# Engineering an antibody Fv against a bacterial helix-turn-helix regulator

The target, a bacterial helix-turn-helix transcriptional regulator: MIVANTKLLKTERVKRGLSKTDLAKKLGVNHSVIVRVEQAKGTSPRTAKAICDFFNLPFEELFTIVEQPSGR

The starting Fv: VH: QVQLQQPGTELVNPGASLKMSCKTSGYTFTKYFVHWVKQTPGQGLEWIGAILPGFDIISYSQKFKGKATLTTDTSSSTAYMQLSSLTSEDSAVYYCARARRDAMDYWGQGTSVTVSS VL: QIVLTQSPSSLAVSVGEKVTLSCKSSQSLVSPSNGQNGLAWYQQKSGRSPKLLLHWASTRASGVPDRFTGSGSGTDFTLTISSVKAEDLAVYYCQQYGTSQRTFGGGTKLEIK

A model of the two together, with the target as the first chain:
């Protein structure tokens, strides 16, 4: 599961003067996608890559892979 | 006992494509990016791109977009790089290496590619 | 794209001498999440693959002798070998991982007299 480093993501968005809606427009995604990402919900590889490309930061800076054990 | 194993040499014709392998062992393949690096005497080390196995997270250097294609097979813990439309400028040593959040800590031995004229 | 400039391009020293190698970045390498510098040093001996010496500018990789030290921050970085040994004959590369586009310096060739 791909989870954002939410403190950093919020900081980078706010530094650029962007609302969540503004960022969603820049990325071509629904506003709810950004809301869920900033709530540490799992996200898709496509969304994670788009965010990393927009902020020009490595994947490992903005996101963490969280393992999901089977049957837990 | 982390290992990344690469074929030693490839001799290929101009205009052809080449798909080279990087067989990994000794660690959880899907937890680390596999990076690819080109080495030539005149240009030293050049980063080609990286792929996170099991996730479609792929990054390319701008120079190598359209030249290199990165894929993985998670069932065999193997990363692949395909080079298209080979020319003499593609003759080099190509390394694979793993990285998680920082530097490339384990490297393959490299594949020496010669594109004959 | 971040450009890394290494100097000198080559040098020759005697065993036991102190060596200082420079790597300068066109932009700051400070990580916004942890404040560390996304800069690594590699050693490459002839015919061999690169070997990681240092990461986060100053942290030695496992098994690397303590005669290898890294320093610097922001844009200016240094690799120091406190007392060179014959086995240190190699090319030394710096590499940045502060952006999505990783880049290498041009390398410094260290020769032993």
């Amino acid at each position: 599961m791909i989870v954002a480093n939410t403190k950093l993501l919020k900081t980078e968005r706010v530094k650029r003067g962007l609302s969540k809606t503004d960022l969603a427009k820049k990325l071509g995604v629904n506003h709810s996608v950004i809301v869920r990402v900033e709530q540490a919900k799992g996200t898709s590889p496509r969304t994670a890559k788009a965010i990393c490309d927009f902020f020009n930061l490595p994947f490992e800076e903005l996101f963490t892979i969280v393992e999901q054990p089977s049957g837990r | 006992q982390v290992q990344l194993q690469q074929p030693g040499t490839e001799l290929v014709n101009p205009g052809a494509s080449l798909k080279m392998s990087c067989k990994t062992s000794g660690y959880t393949f899907t937890k680390y990016f596999v990076h690819w690096v080109k080495q030539t005497p005149g240009q030293g080390l050049e980063w080609i791109g990286a792929i996170l196995p099991g996730f479609d997270i792929i990054s390319y250097s701008q120079k190598f977009k359209g030249k290199a294609t990165l894929t993985t097979d998670t069932s065999s813990s193997t990363a692949y790089m395909q080079l298209s439309s080979l020319t003499s400028e593609d003759s080099a040593v190509y390394y694979c290496a793993r990285a998680r959040r920082d530097a490339m800590d384990y490297w393959g031995q490299g594949t020496s590619v010669t594109v004959s004229s | 794209q971040i450009v890394l400039t290494q100097s000198p391009s080559s040098l020759a020293v005697s065993v036991g001498e102190k060596v200082t190698l420079s790597c300068k970045s066109s932009q700051s390498l400070v990580s916004p999440s942890n404040g560390q510098n996304g800069l690594a040093w590699y050693q490459q001996k002839s015919g061999r693959s690169p070997k990681l010496l240092l990461h986060w500018a100053s942290t030695r990789a496992s098994g690397v002798p303590d005669r290898f030290t890294g320093s610097g921050s922001g844009t200016d970085f240094t690799l120091t070998i406190s007392s060179v040994k014959a086995e240190d004959l190699a090319v030394y590369y710096c590499q940045q991982y502060g952006t999505s586009q990783r880049t290498f310096g041009g390398g410094t060739k260290l020769e032993i007299k």

The site centres on the target's Asn56, Leu57 and Pro58 in a loop, and Phe59, Glu60 and Glu61 in the following helix. Beside them lie helical Leu8 and the strand residues Ile2 and Ile65. The heavy chain covers Ile2, Phe59 and Ile65, the light chain meets Leu8, Asn56, Leu57 and Glu61, and both reach Glu60.

Residues are numbered sequentially along each chain, and the starting Fv is the first working design. All structures and binding outcomes here are computer predictions, not measurements.

## Design 1

Swapped into the working design, heavy-chain p.Phe55Asp + light-chain p.Gly98Ser leaves predicted binding about the same. In CDR-H2, Phe55 rests against target Ile2 and Ile65, whereas aspartate only grazes Pro45 and Ile65. In CDR-L3, serine stays at the fringe, as glycine does. The aromatic contact appears dispensable, although the serine could mask a loss. Neither mutation is kept.

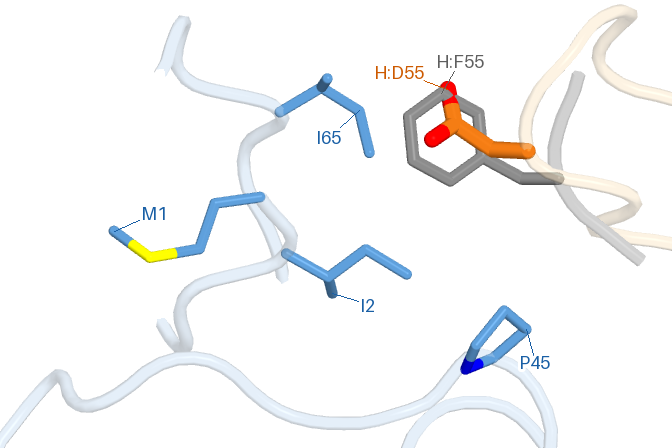
Heavy-chain p.Phe55Asp near target Ile2, Pro45 and Ile65, with the old side chain gray, the new one orange and target residues blue. Each close-up shows one of several predicted models, with close polar atoms joined by dashes; some don't hold up in repeat predictions, and the text doesn't count them.

## Design 2

The light-chain p.Ser31His variant's predicted affinity sinks below that of the working design. Ser31, in CDR-L1, hydrogen-bonds to target Glu61. The variant cannot be placed reliably, so its contacts are unknown, but an imidazole ring may be too large to replace a short hydroxyl donor. Serine stays.

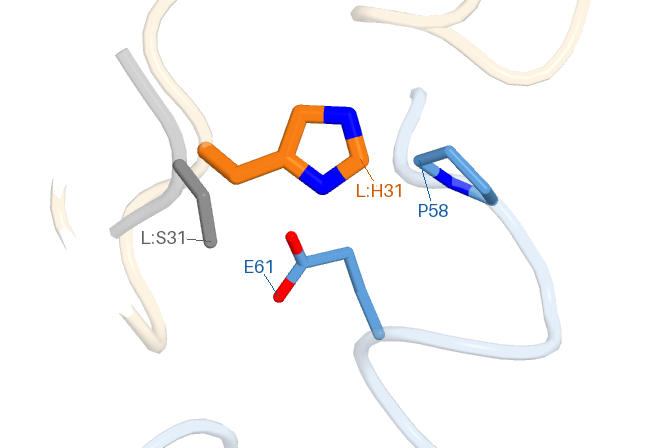
Light-chain p.Ser31His near target Pro58 and Glu61.

## Design 3

When introduced into this binder, heavy-chain p.Leu52Glu + p.Arg100Tyr greatly impairs predicted binding. Leu52 of CDR-H2 lies against target Ile65, while Arg100 of CDR-H3 just brushes target Glu60. No dependable model of the complex emerges. A carboxylate on a hydrophobic patch could be costly, as could removing a positive charge near a glutamate, and the two effects cannot be separated. Both mutations are discarded.

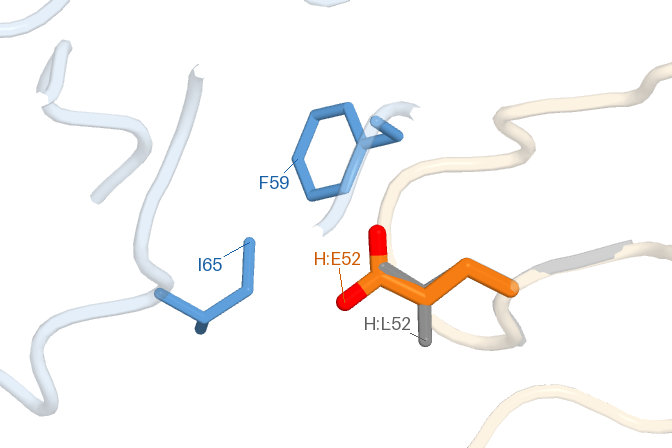
Heavy-chain p.Leu52Glu, laid onto the earlier design's pose, near target Phe59 and Ile65.

## Design 4

Light-chain p.Ser31Tyr is a predicted setback and is dropped. Tyrosine has a hydroxyl, like the serine that bonds to target Glu61, but carries it much farther from the backbone. The binding geometry is again uncertain. Together with the histidine result, this suggests little room for a ring here.

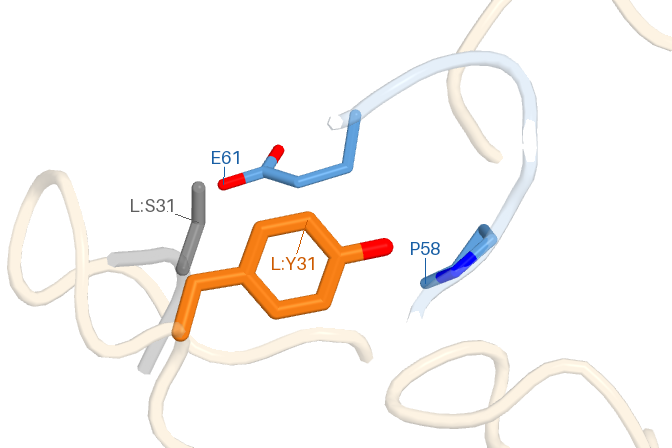
Light-chain p.Ser31Tyr near target Pro58 and Glu61.

## Design 5

Light-chain p.Pro32Trp + p.Gly98Phe is predicted to bind far more loosely than the working design. Pro32 nestles against target Leu8, Leu57 and Glu61, and Gly98 skims target Leu57 and Pro58. The variant has no trustworthy placement. Either large aromatic could crowd the interface, and replacing proline or glycine may also reshape a loop. Neither is retained.

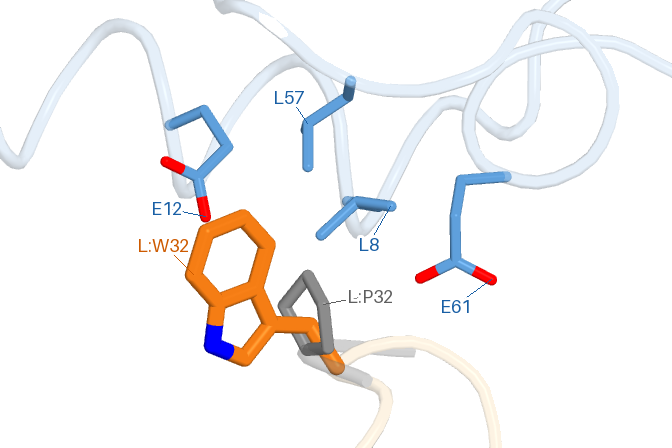
Light-chain p.Pro32Trp near target Leu8, Glu12, Leu57 and Glu61.

## Design 6

With heavy-chain p.Phe55Asn + light-chain p.Thr99His, the binder's modelled hold is essentially unchanged. Asn55 retains only a faint contact with target Ile65. In CDR-L3, where threonine is peripheral, His99 leans on target Asn56 and hydrogen-bonds to its side chain and backbone. Heavy-chain Lys65, however, comes close to the like-charged target Lys49. Gains and losses may cancel, and the working design stands.

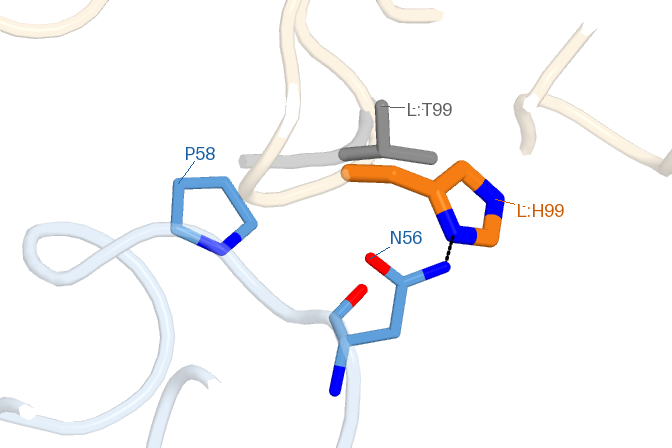
Light-chain p.Thr99His near target Asn56 and Pro58.

## Design 7

Placed in the working design, light-chain p.Pro32Asn + p.Ser33His weakens predicted binding. The pair replaces both the proline that fits against target Leu8 and Leu57 and the serine that bonds to target Glu61 through backbone and side chain. The new contacts cannot be assigned with confidence. Losing proline's rigid, nonpolar ring is a plausible cause, but histidine may contribute. Both are rejected.

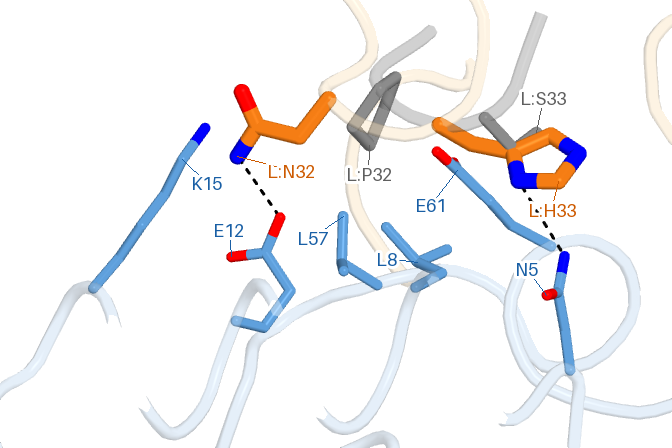
Light-chain p.Pro32Asn + p.Ser33His near target Leu8, Leu57 and Glu61.

## Design 8

The computed affinity of heavy-chain p.Arg101Pro + light-chain p.Ser100Ala stays about level with the working design. Proline in CDR-H3 contacts target Glu60, as arginine does. Alanine in CDR-L3 gives up serine's hydrogen bond to target Asn56. Neither original side chain seems essential in this combination, but the pair is not adopted.

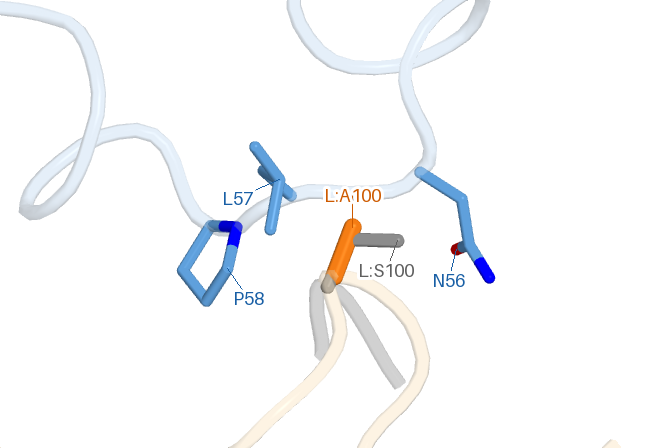
Light-chain p.Ser100Ala near target Asn56, Leu57 and Pro58.

## Design 9

Introducing heavy-chain p.Phe33Asn has little effect on predicted binding. In CDR-H1, the phenyl ring lies against target Phe59 and Glu60, whereas asparagine hydrogen-bonds to Glu60. A backbone hydrogen bond also appears between heavy-chain Ile58 and target Lys49. Polar contacts may thus compensate for lost packing. Phenylalanine remains.

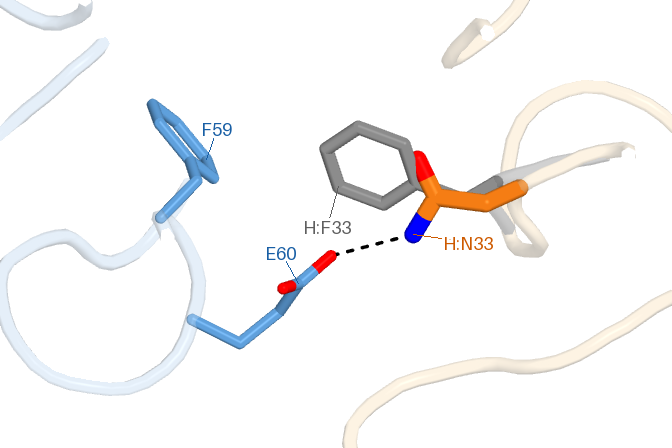
Heavy-chain p.Phe33Asn near target Phe59 and Glu60.

## Design 10

Heavy-chain p.Leu52Ile amounts to a step back in predicted binding. Isoleucine keeps leucine's contact with target Ile65 and adds target Phe59, so contacts alone do not explain the loss. Branching next to the backbone may fit this position less comfortably. Leucine is retained.

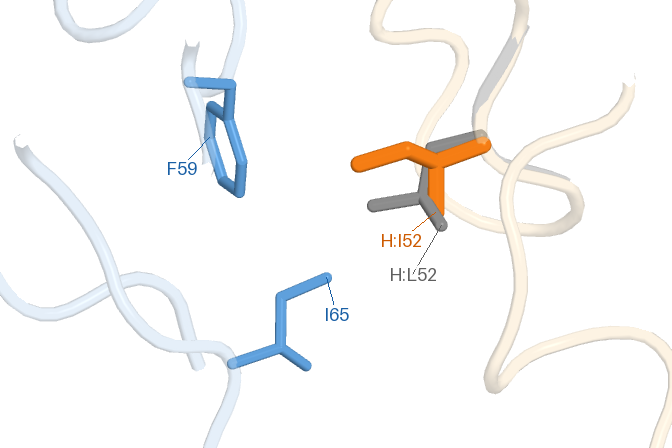
Heavy-chain p.Leu52Ile near target Phe59 and Ile65.

## Design 11

Heavy-chain p.Ile58Asp + light-chain p.Thr99Ser is predicted to bind more tightly than the working design. At CDR-H2 position 58, a marginal contact with target Lys49 becomes a salt bridge. Ser99 settles against target Asn56, which threonine only skirts. Charge pairing and a closer fit are both plausible contributors, and neither is tested alone. This becomes the working design.

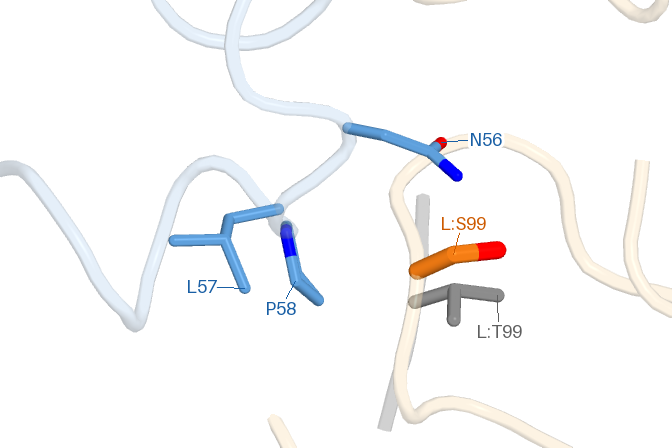
Light-chain p.Thr99Ser near target Asn56, Leu57 and Pro58.

## Design 12

With heavy-chain p.Asp56Ser, the predicted grip on the target hardly changes. Both side chains sit at the edge of the interface in CDR-H2, scarcely reaching target Pro45, which probably explains why removing the charge matters so little. Aspartate stays.

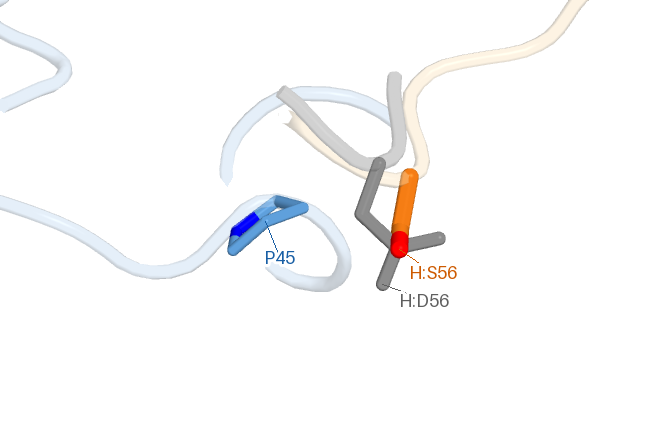
Heavy-chain p.Asp56Ser near target Pro45.

## Design 13

Swapped into the working design, heavy-chain p.Asp102Leu boosts predicted binding. Asp102 of CDR-H3 has no stable partner on the target, while leucine fits against target Pro58 and Glu60. The mutation adds nonpolar contact and removes a negative charge near an acidic surface. These benefits apparently outweigh losses at target Glu61, which gives up a salt bridge with heavy-chain Arg101, contact with light-chain Pro32 and a hydrogen bond from the light-chain Ser33 backbone. Leu102 is carried forward.

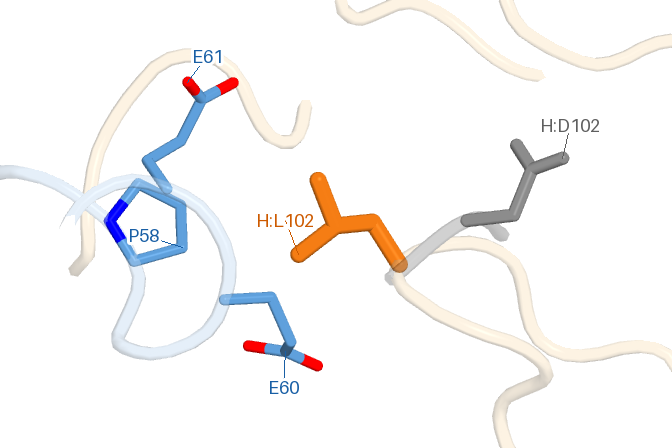
Heavy-chain p.Asp102Leu near target Pro58, Glu60 and Glu61.

## Design 14

The heavy-chain p.Leu102Ile variant's expected affinity falls below that of the working design. Both isomers touch target Pro58 and Glu60, so the contacts offer no explanation. As at heavy-chain position 52, side-chain shape seems to matter beyond hydrophobicity. Leucine stays.

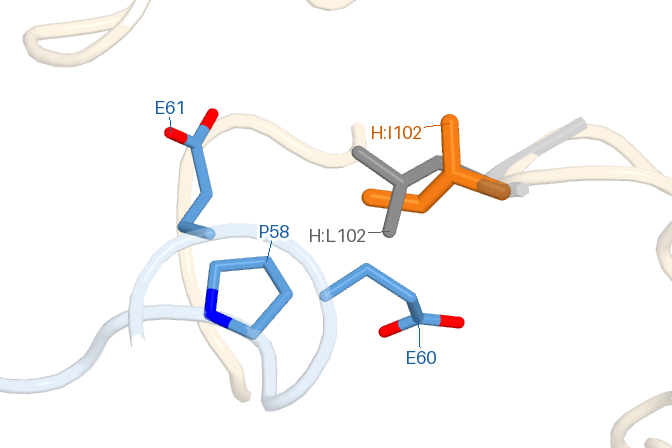
Heavy-chain p.Leu102Ile near target Pro58, Glu60 and Glu61.

## Design 15

When introduced together, heavy-chain p.Leu52Tyr + p.Leu102Lys impair predicted binding. Tyr52 still meets target Ile65. Lys102 keeps contact with target Glu60 and forms a salt bridge with Glu61, and light-chain Pro32 and Ser33 regain their lost Glu61 contacts. However, both Lys102 and light-chain Arg102 lose touch with target Pro58. Uncovering that proline, or accommodating the bulkier tyrosine, may cost more than the salt bridge returns. Both leucines remain.

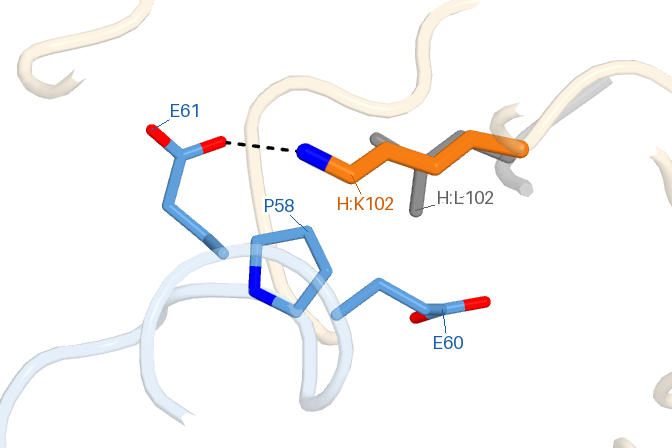
Heavy-chain p.Leu102Lys near target Pro58, Glu60 and Glu61.

## Design 16

Heavy-chain p.Phe33Ile is a setback for computed binding. Isoleucine still contacts target Phe59 and Glu60. Elsewhere in the heavy chain, Lys31 gains a salt bridge to target Glu67, Leu52 reaches target Phe59, and Phe55 replaces Ile57 against target Ile2. These shifts do not readily account for the result. Isoleucine may simply offer neither the ring's flat face nor the hydrogen bond that asparagine supplies. It is not kept.

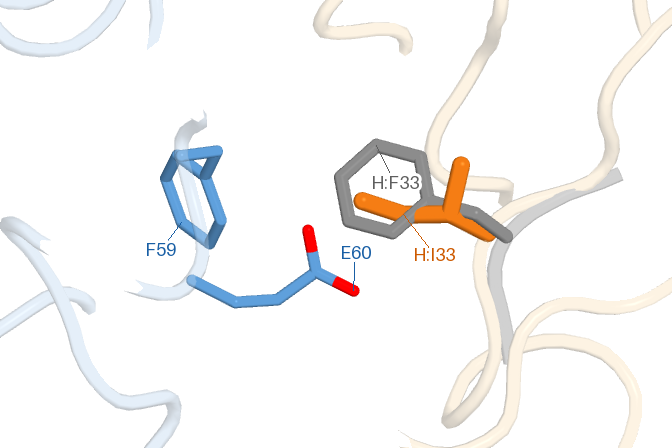
Heavy-chain p.Phe33Ile near target Phe59 and Glu60.

## Design 17

Light-chain p.Ser33Arg is predicted to bind more tightly than the working design. Serine offers target Glu61 a hydrogen bond, whereas arginine lies along the glutamate and forms a salt bridge with it. Heavy-chain Leu102 now contacts Glu61 as well. A long, flexible cation appears well matched to this acidic surface, and the mutation is kept.

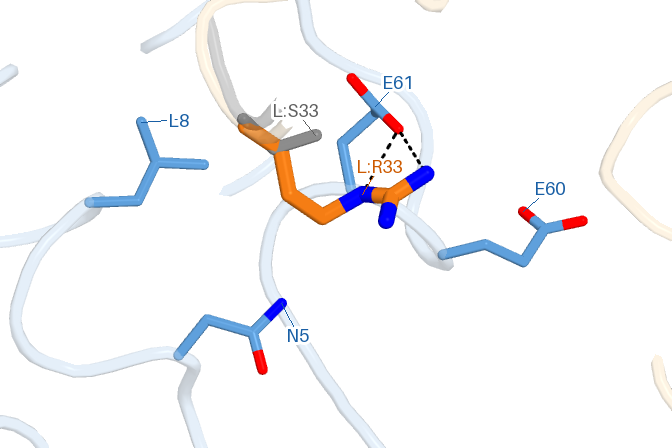
Light-chain p.Ser33Arg near target Leu8, Glu60 and Glu61.

## The resulting Fv

Design 17 is the best overall, combining heavy-chain p.Ile58Asp + p.Asp102Leu with light-chain p.Ser33Arg + p.Thr99Ser. Its interface is modelled with confidence, and its predicted binding is far stronger than that of the starting Fv.

Its sequence: VH: QVQLQQPGTELVNPGASLKMSCKTSGYTFTKYFVHWVKQTPGQGLEWIGAILPGFDIDSYSQKFKGKATLTTDTSSSTAYMQLSSLTSEDSAVYYCARARRLAMDYWGQGTSVTVSS VL: QIVLTQSPSSLAVSVGEKVTLSCKSSQSLVSPRNGQNGLAWYQQKSGRSPKLLLHWASTRASGVPDRFTGSGSGTDFTLTISSVKAEDLAVYYCQQYGSSQRTFGGGTKLEIK

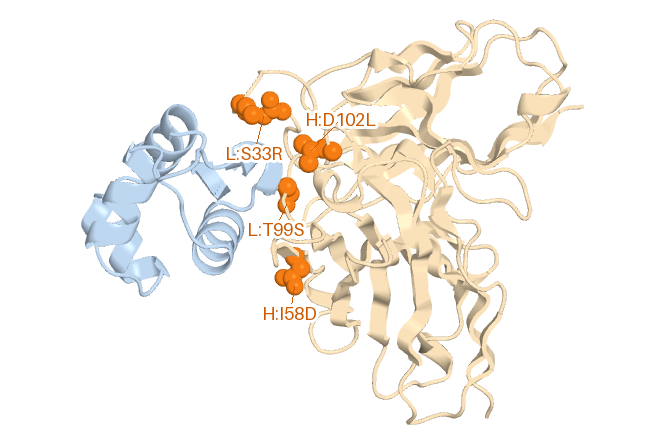
The whole final complex, with the target pale blue, the binder pale orange and side chains that differ from the start as orange spheres.

## What the target wants from a binder

The predictions favor complementary charges around a closely fitted nonpolar centre. Target Glu61 pairs with light-chain Arg33 and takes a hydrogen bond from light-chain Ser31. Target Glu60 pairs with light-chain Arg102, which is never varied, and target Lys49 with heavy-chain Asp58. Light-chain Ser99 and Ser100 hydrogen-bond to target Asn56, although a variant lacking the Ser100 hydroxyl fares about as well as its parent.

For packing, the predictions favor leucine at heavy-chain 102 over target Pro58 and at heavy-chain 52 against target Ile65, with light-chain Pro32 against target Leu8 and Leu57. Heavy-chain Phe33 and Ile57 cover target Phe59. Asparagine is tolerated at heavy-chain 33, and heavy-chain 55 and 56 appear permissive.

The predictions disfavor rings at light-chain 31 and isoleucine at heavy-chain 33, 52 or 102. Paired mutations also suggest caution in replacing light-chain Pro32, enlarging light-chain Gly98 to an aromatic, or putting a charge at heavy-chain 52. On this surface, additional contacts do not guarantee better predicted binding, and even isomers are not interchangeable.